The target is the minor capsid protein from Drexlerviridae.

Target sequence: MPAGLQAWDASGNLVVDLGDFSTRFVVRQNISFPRTTRAVSFNVAGLTGANSFAVVMVASAGAVYKPSYAAVTKNGGVDVLYLPTSNPFVDQTLTIEVYVFN

Starting nanobody, numbered sequentially rather than by an antibody scheme: EVQLVESGGGLVQPGGSLRLSCAASGFTFSTAIMSWVRQAPGKGLEWVAVIDDRIGYKDYVDSVKGRFTISRDNAKKSLYLQMNSLRAEDTAVYYCAREEPININTPGGGDVRGQGTLVTVSS

Predicted structure:
Amino acid sequence: MPAGLQAWDASGNLVVDLGDFSTRFVVRQNISFPRTTRAVSFNVAGLTGANSFAVVMVASAGAVYKPSYAAVTKNGGVDVLYLPTSNPFVDQTLTIEVYVFN
Amino acid sequence: EVQLVESGGGLVQPGGSLRLSCAASGFTFSTAIMSWVRQAPGKGLEWVAVIDDRIGYKDYVDSVKGRFTISRDNAKKSLYLQMNSLRAEDTAVYYCAREEPININTPGGGDVRGQGTLVTVSS
């Protein structure tokens, strides 16, 4: 069940209602990200970019490399971008997790 | 179908300024990752600047930080590079590029570049 927060005053009036807000795991995708490229994408059927996000969970060459990559959701998929202007120094397998929220 | 046409290059003295423009057509410009790359004589391609409006992101190679500004006008489908305080080492052919992610599920994709515009910085 998604969780929410409701609170009532002493007269029984509802004064706080955050409703149901939840995130739902969609997929964990490993992607090969060779040092010869700066952007990789993968499809996620039915994904709506506006209510989703993605996270780089693991960089195979070491956690120090994680901040160099961003995962950006879009309708139907995810773009994974290498952020520095220089080319990557090392090949990676990146583990990306995708979530949706209400 | 996809076209990128650079303009605004020329001969300029050290310390001068120049503004490059890139007219884009044949794709949805407003969501595209756009960049400027350059190739100095006898050298390989160097990424100069990148812009991705989806995440509010701009970045530059260290040698041009503080001197160059990338910008775009989505209504005019145009990409710009304002180059200030130019140096001899900035001499290169400058290319406008659309960065296309390589999709692991479908073939196709890859970068598209224009024909380039020459910038010469010389006394």
């Amino acid at each position: 069940m998604p969780a929410g927060l409701q609170a009532w005053d002493a007269s029984g009036n509802l004064v706080v209602d955050l409703g149901d807000f939840s995130t739902r795991f969609v997929v964990r995708q490993n992607i090969s990200f060779p040092r010869t490229t700066r952007a990789v994408s993968f499809n996620v059927a039915g994904l709506t970019g506006a209510n989703s996000f993605a996270v780089v969970m693991v960089a195979s060459a070491g956690a120090v490399y994680k901040p160099s990559y961003a995962a950006v959701t879009k309708n139907g998929g995810v773009d994974v971008l290498y952020l520095p202007t220089s080319n990557p120094f090392v090949d990676q397998t990146l583990t990306i997790e995708v979530y949706v929220f209400n | 179908e996809v076209q990128l046409v650079e303009s605004g290059g020329g001969l300029v003295q050290p310390g001068g300024s120049l503004r490059l423009s890139c007219a884009a057509s044949g794709f949805t410009f407003s969501t595209a990752i756009m960049s400027w790359v350059r190739q100095a004589p006898g050298k390989g391609l160097e990424w100069v600047a990148v812009i991705d409006d989806r995440i509010g992101y701009k970045d530059y190679v260290d040698s041009v930080k503080g001197r160059f500004t990338i910008s775009r006008d989505n209504a005019k489908k145009s990409l710009y590079l304002q180059m200030n305080s130019l140096r001899a080492e900035d001499t290169a052919v400058y290319y406008c590029a659309r960065e296309e992610p390589i999709n692991i599920n479908t073939p196709g994709g890859g970068d598209v570049r224009g024909q380039g515009t020459l910038v010469t910085v010389s006394s």

All structures and outcomes here are predictions from a structural model, plausible but not verified by measurement.

## Variant 1

In the binder's CDR1, Ile33 rests against Leu81 on a target strand. What does the replacement Ile33Met do?

Result: The variant is expected to be a much stronger binder and becomes the template. Met33 still meets Leu81, while binder Val50 gains contact with target Thr85 and binder Ile55 eases away from target Val72. Flexible, unbranched methionine may let the surrounding surfaces settle together better.

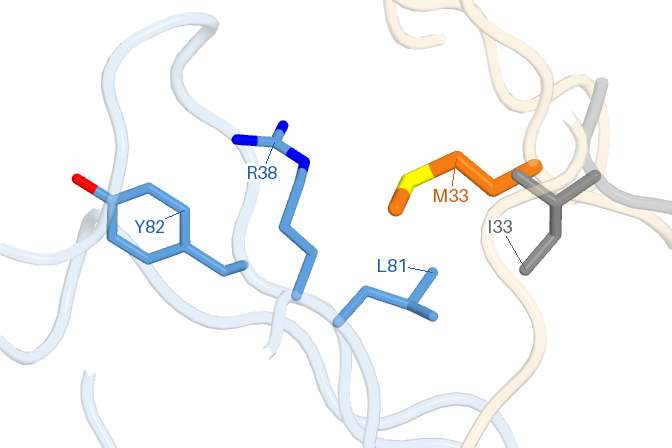
Ile33Met near target Arg38, Leu81 and Tyr82, with the old side chain gray, the new one orange and target residues blue. Dashes in these pictures mark polar contacts in a single prediction; the description keeps to bonds found in a majority of the models.

## Variant 2

Arg54 in CDR2 forms a salt bridge with target Asp79 and leans on target Val72. How does Arg54Trp fare?

Result: It is predicted to be strongly deleterious. The pose shifts, placing Trp54 against target Arg38 and Pro84, and binder Met33 and Trp47 lose their packing. Losing the charge pair probably removes an anchor.

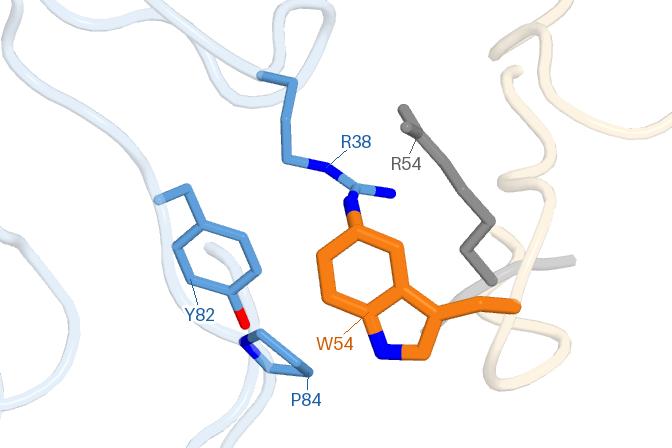
Arg54Trp with target Arg38, Tyr82 and Pro84, the old binder overlaid on the new pose.

## Variant 3

Ile55 in CDR2 only grazes target Ala70, Val72, Leu81 and Leu83. What follows from shortening it with Ile55Val?

Result: A weaker binder is expected. Valine grazes the same residues, but binder Tyr57 loses its hydrogen bond to the backbone of target Leu83. Isoleucine's extra carbon may help position CDR2 over this hydrophobic patch.

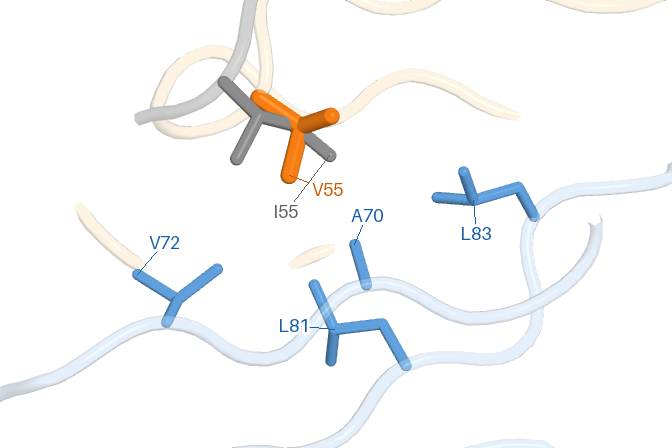
Ile55Val beside target Ala70, Val72, Leu81 and Leu83.

## Variant 4

Pro101 in CDR3 nestles against the target's strand residues Ala39, Val40, Ser41 and Asp79. What happens with Pro101Tyr?

Result: The replacement is predicted to be highly deleterious, and the binder cannot be placed reliably on the target. Tyrosine is probably too large for this site, and it lacks proline's restraint on the backbone.

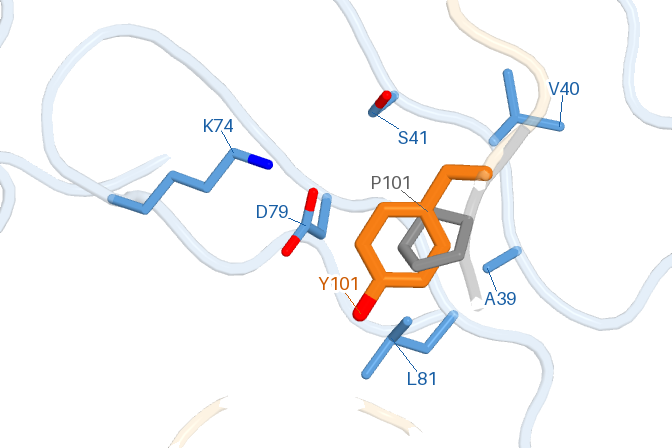
Pro101Tyr with target Ala39, Val40, Ser41, Lys74, Asp79 and Leu81.

## Variant 5

Binder Ile55 lightly touches the hydrophobic patch around target Val72 and Leu81. What is the effect of Ile55Arg?

Result: This variant is expected to be a much weaker binder. Arg55 finds no lasting partner, binder Met33 leaves target Leu81, and binder Trp47 and Val50 leave target Thr85, although CDR3 gains contact with target Thr37 and Gln29. A long, charged side chain likely suits the nonpolar patch poorly.

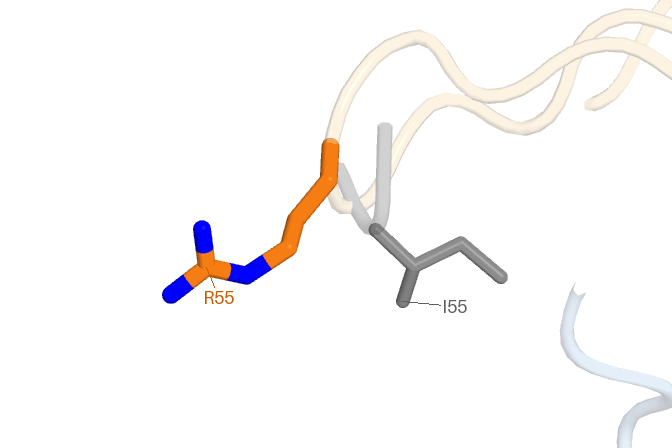
Ile55Arg, with the old binder overlaid on the new pose and no target residue near enough to draw.

## Variant 6

Binder Met33 contacts target Leu81, and binder Pro101 sits against target Ala39 to Ser41 and Asp79. How does Met33Ile + Pro101Phe compare with the template?

Result: The pair is predicted to be strongly deleterious and yields no trustworthy pose. Isoleucine at 33 is already disfavored on its own, and a bulky ring at 101 may add to the cost, though its share is not isolated.

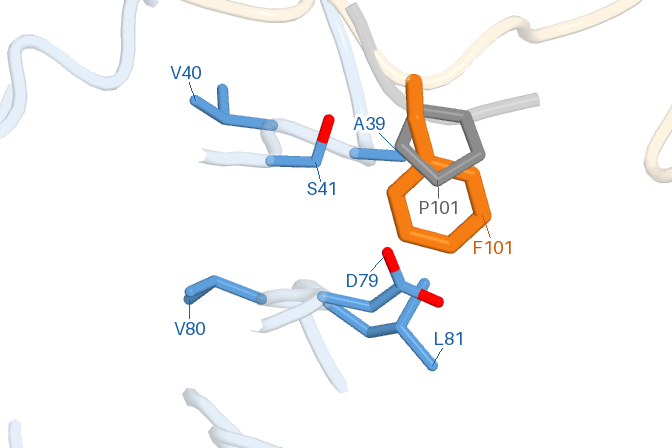
Pro101Phe with target Ala39, Val40, Ser41, Asp79, Val80 and Leu81.

## Variant 7

Binder Pro101 lies against the target strand carrying Ser41. Further along, binder Ile104 makes a backbone hydrogen bond with Ser41 and touches target Phe42. What does Pro101His + Ile104Leu do?

Result: A far weaker binder is expected, with no dependable placement on the target. Losing proline is a plausible cause, given Pro101Tyr, but leucine may also contribute.

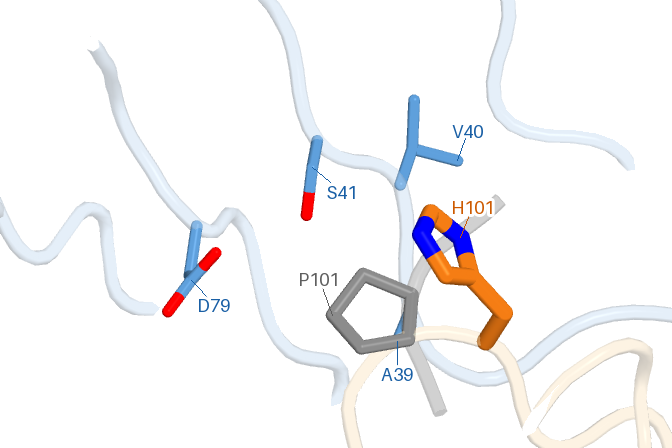
Pro101His with target Ala39, Val40, Ser41 and Asp79.

## Variant 8

Binder Met33 meets target Leu81, while Asp59 in CDR2 rests on the target's loop residue Thr85 and hydrogen bonds to its backbone. What comes of Met33Trp + Asp59Lys?

Result: Together they are predicted to be highly deleterious. Trp33 lies against target Tyr65 and Phe89 instead, and Lys59 has no stable contact. The indole may not fit beside Leu81, and lysine's side chain cannot accept a hydrogen bond as aspartate's does; either could be responsible.

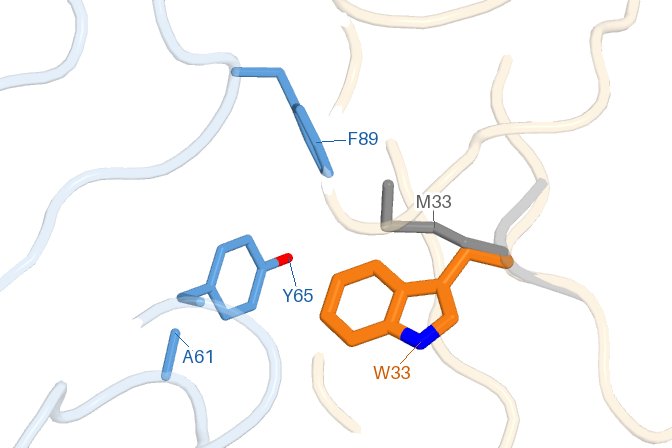
Met33Trp with target Ala61, Tyr65 and Phe89, the old binder overlaid on the new pose.

## Variant 9

Asn105 in CDR3 touches target Asn43 and hydrogen bonds to its backbone. Does Asn105Thr make a difference?

Result: The variant is expected to be a weaker binder. Threonine keeps both interactions, and binder Ile104 even gains contact with target Ile31, so the contacts do not explain the decline.

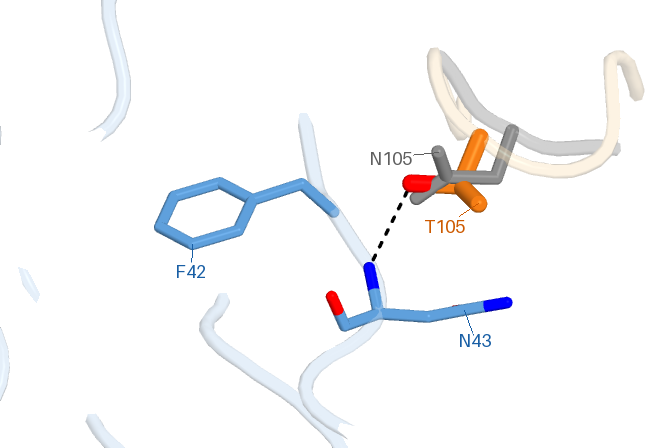
Asn105Thr beside target Phe42 and Asn43.

## Variant 10

Binder Arg54 lies along target Val72 and pairs with target Asp79. How does the polar, uncharged replacement Arg54Gln fare?

Result: It is predicted to be strongly deleterious. Gln54 makes no persistent contact, and new CDR3 contacts with target Thr37 and Gln29 do not compensate. As with tryptophan, the likely loss is arginine's combination of reach and positive charge.

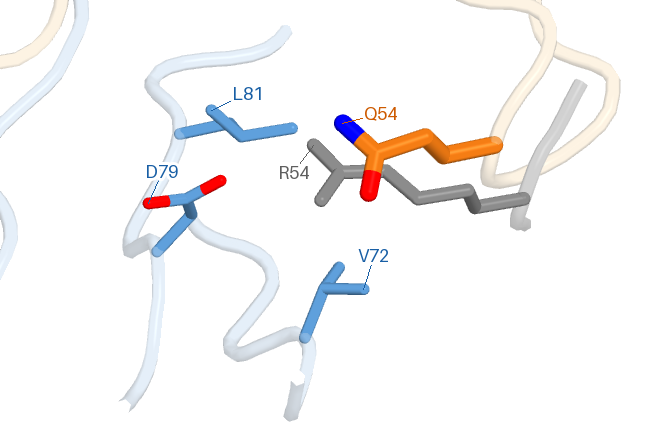
Arg54Gln with target Val72, Asp79 and Leu81.

## Variant 11

Binder Ile102 pairs backbone to backbone with target Ala39 and Ser41. Binder Ile104 does so with Ser41 and also leans on target Phe42. What happens with Ile102Gln + Ile104Asn?

Result: A much weaker binder is expected, although the backbone bonds survive. Asn104 touches target Ile31 instead of Phe42, and binder Val50 loses target Thr85. Strand pairing here may benefit from hydrophobic, beta-branched side chains, but the two replacements cannot be judged separately.

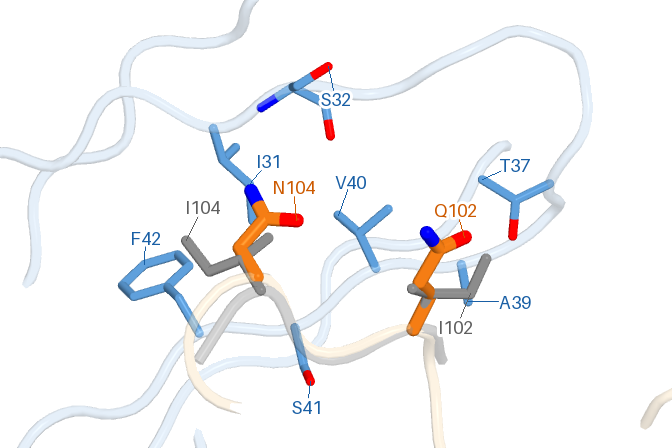
Ile102Gln + Ile104Asn with target Ile31, Ala39, Ser41 and Phe42 among the residues drawn.

## Variant 12

Asn103 in CDR3 hydrogen bonds to target Ser41 and Asn43. What does Asn103Ser change?

Result: The replacement is predicted to be deleterious. Ser103 merely brushes Ser41 and the hydrogen bonds disappear, probably because serine is too short to bridge the two target residues.

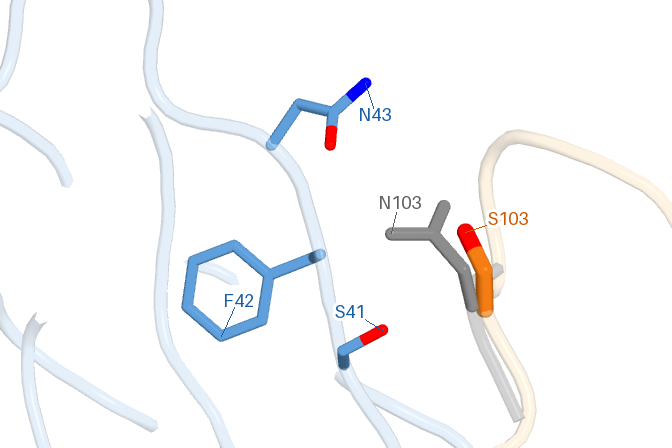
Asn103Ser beside target Ser41, Phe42 and Asn43.

## Variant 13

Lys58 in CDR2 has no consistent contact with the target. What is the effect of Lys58Ile?

Result: It is predicted to be about neutral, and the template keeps lysine. Ile58 also has no partner on the target, which may explain why the change in chemistry matters so little.

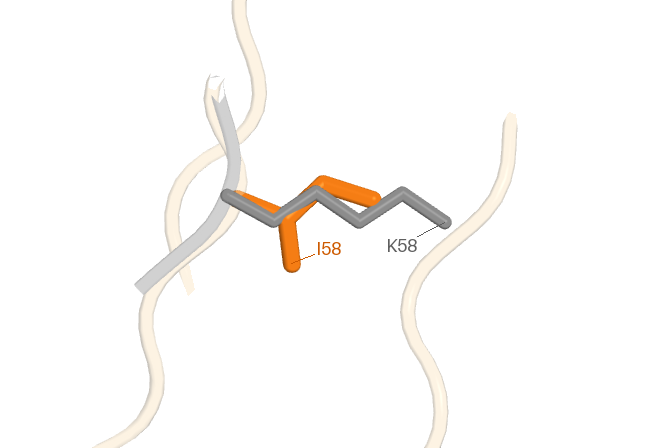
Lys58Ile, with no target residue close enough to draw.

## Variant 14

Neither Pro107 nor Asp111 in CDR3 steadily touches the target. How does Pro107Gly + Asp111Leu fare?

Result: This variant is expected to be a stronger binder and becomes the template, with Met33 retained. Neither new residue engages the target, so contacts offer no explanation. The pair might help CDR3 adopt its bound shape, but neither replacement can be credited alone.

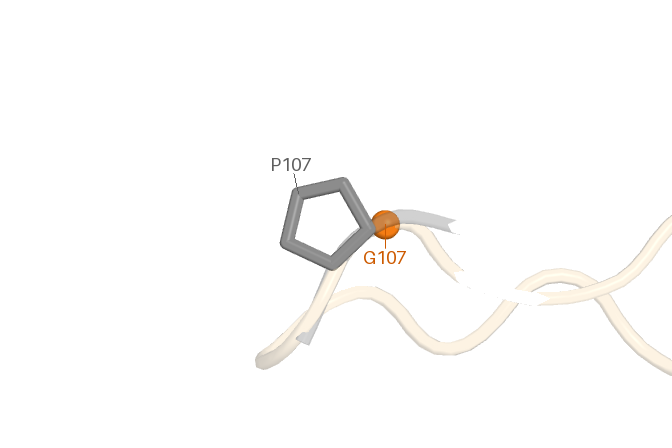
Pro107Gly, with no target residue within drawing range.

## Variant 15

Binder Ile102 bonds through its backbone to target Ala39 and Ser41, and binder Thr106 just reaches target Asn43. What follows from Ile102Val + Thr106Ala?

Result: The pair is predicted to be roughly neutral and is not carried forward. Val102 keeps the backbone bonds, Ala106 loses the glancing contact, and binder Ile104 picks up target Ile31. Valine, also beta-branched, probably supports the same strand geometry.

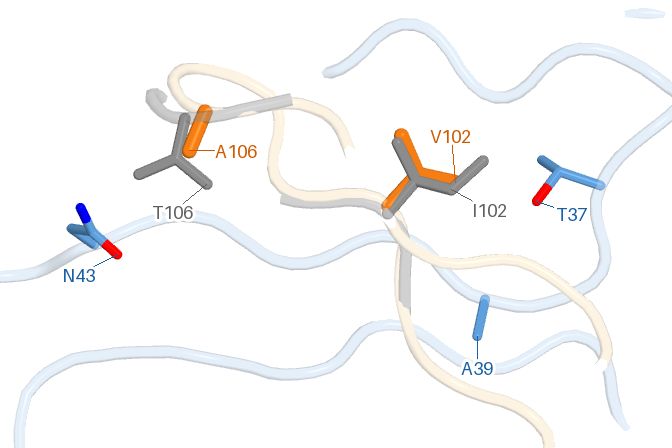
Ile102Val + Thr106Ala with target Thr37, Ala39 and Asn43.

## Variant 16

Binder Asp59 touches target Thr85 and hydrogen bonds to its backbone, while binder Thr106 skims target Asn43. What does Asp59His + Thr106Tyr do?

Result: The expected outcome is a weaker binder. His59 rests against target Pro84 and Thr85 without the hydrogen bond, and Tyr106 still only skims Asn43. The missing bond is a plausible cause, although tyrosine's effect is not separated out.

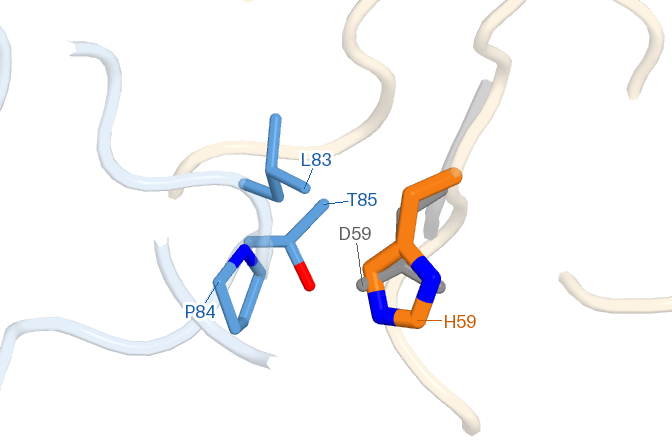
Asp59His beside target Leu83, Pro84 and Thr85.

## Variant 17

Val50 in CDR2 contacts target Thr85, and binder Pro101 fits against target Ala39, Val40, Ser41 and Asp79. How does Val50Ile + Pro101Leu compare with the template?

Result: The combination is predicted to be strongly deleterious. Both positions keep their partners and binder Glu99 gains target Ala39, so the contacts do not account for it. Added bulk or the loss of proline's rigidity may be responsible.

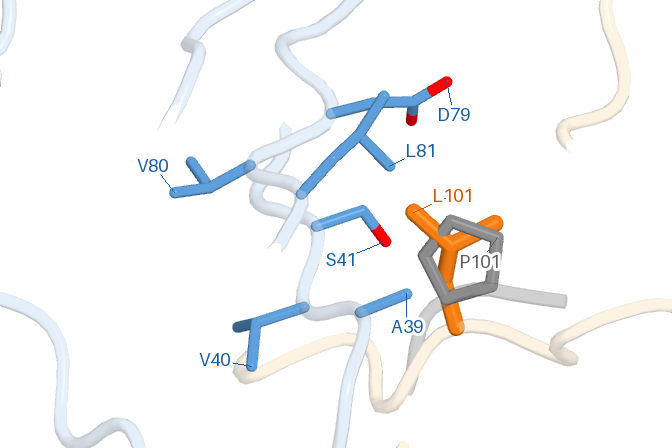
Pro101Leu with target Ala39, Val40, Ser41, Asp79, Val80 and Leu81.

## What the predictions favor

The best design is variant 14, which carries Ile33Met + Pro107Gly + Asp111Leu and is expected to be a much stronger binder than the starting nanobody.

Final sequence: EVQLVESGGGLVQPGGSLRLSCAASGFTFSTAMMSWVRQAPGKGLEWVAVIDDRIGYKDYVDSVKGRFTISRDNAKKSLYLQMNSLRAEDTAVYYCAREEPININTGGGGLVRGQGTLVTVSS

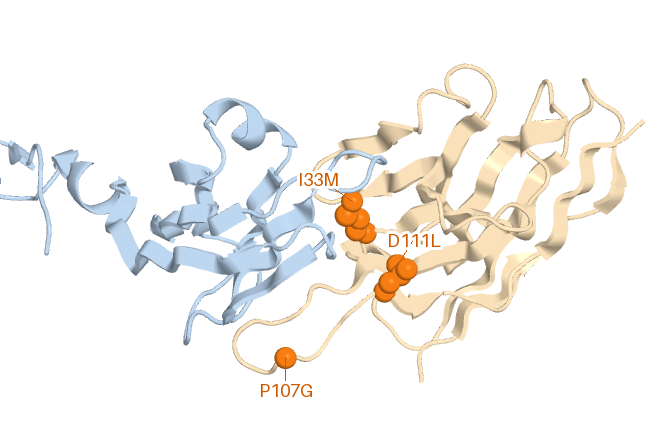
The final complex, with the target pale blue, the binder pale orange and side chains that differ from the start as orange spheres.

The predictions favor a CDR3 that pairs with the target strand from Ala39 to Asn43. On the binder, that means proline at 101, hydrophobic, beta-branched residues at 102 and 104, and asparagines at 103 and 105. In the confidently modelled final interface, binder Glu99 also forms a salt bridge with target Arg38. Glycine at 107 and leucine at 111 are favored as a pair, apparently indirectly.

On the neighboring target surface, the preferred binder residues are flexible Met33 against Leu81, positively charged Arg54 opposite Asp79, and nonpolar Ile55 over the hydrophobic patch. The target loop from Leu83 to Thr85 is held by packing from binder Trp47 and Val50, and by hydrogen bonds from binder Tyr57, Asp59 and the backbone of Tyr60 and Val61.

The predictions argue against larger residues at binder position 101, removing the charge at 54, adding charge at 55, shortening 55 or 103, and making 102 and 104 polar together. Position 58 appears more tolerant, as do 102 and 106 when trimmed together to valine and alanine.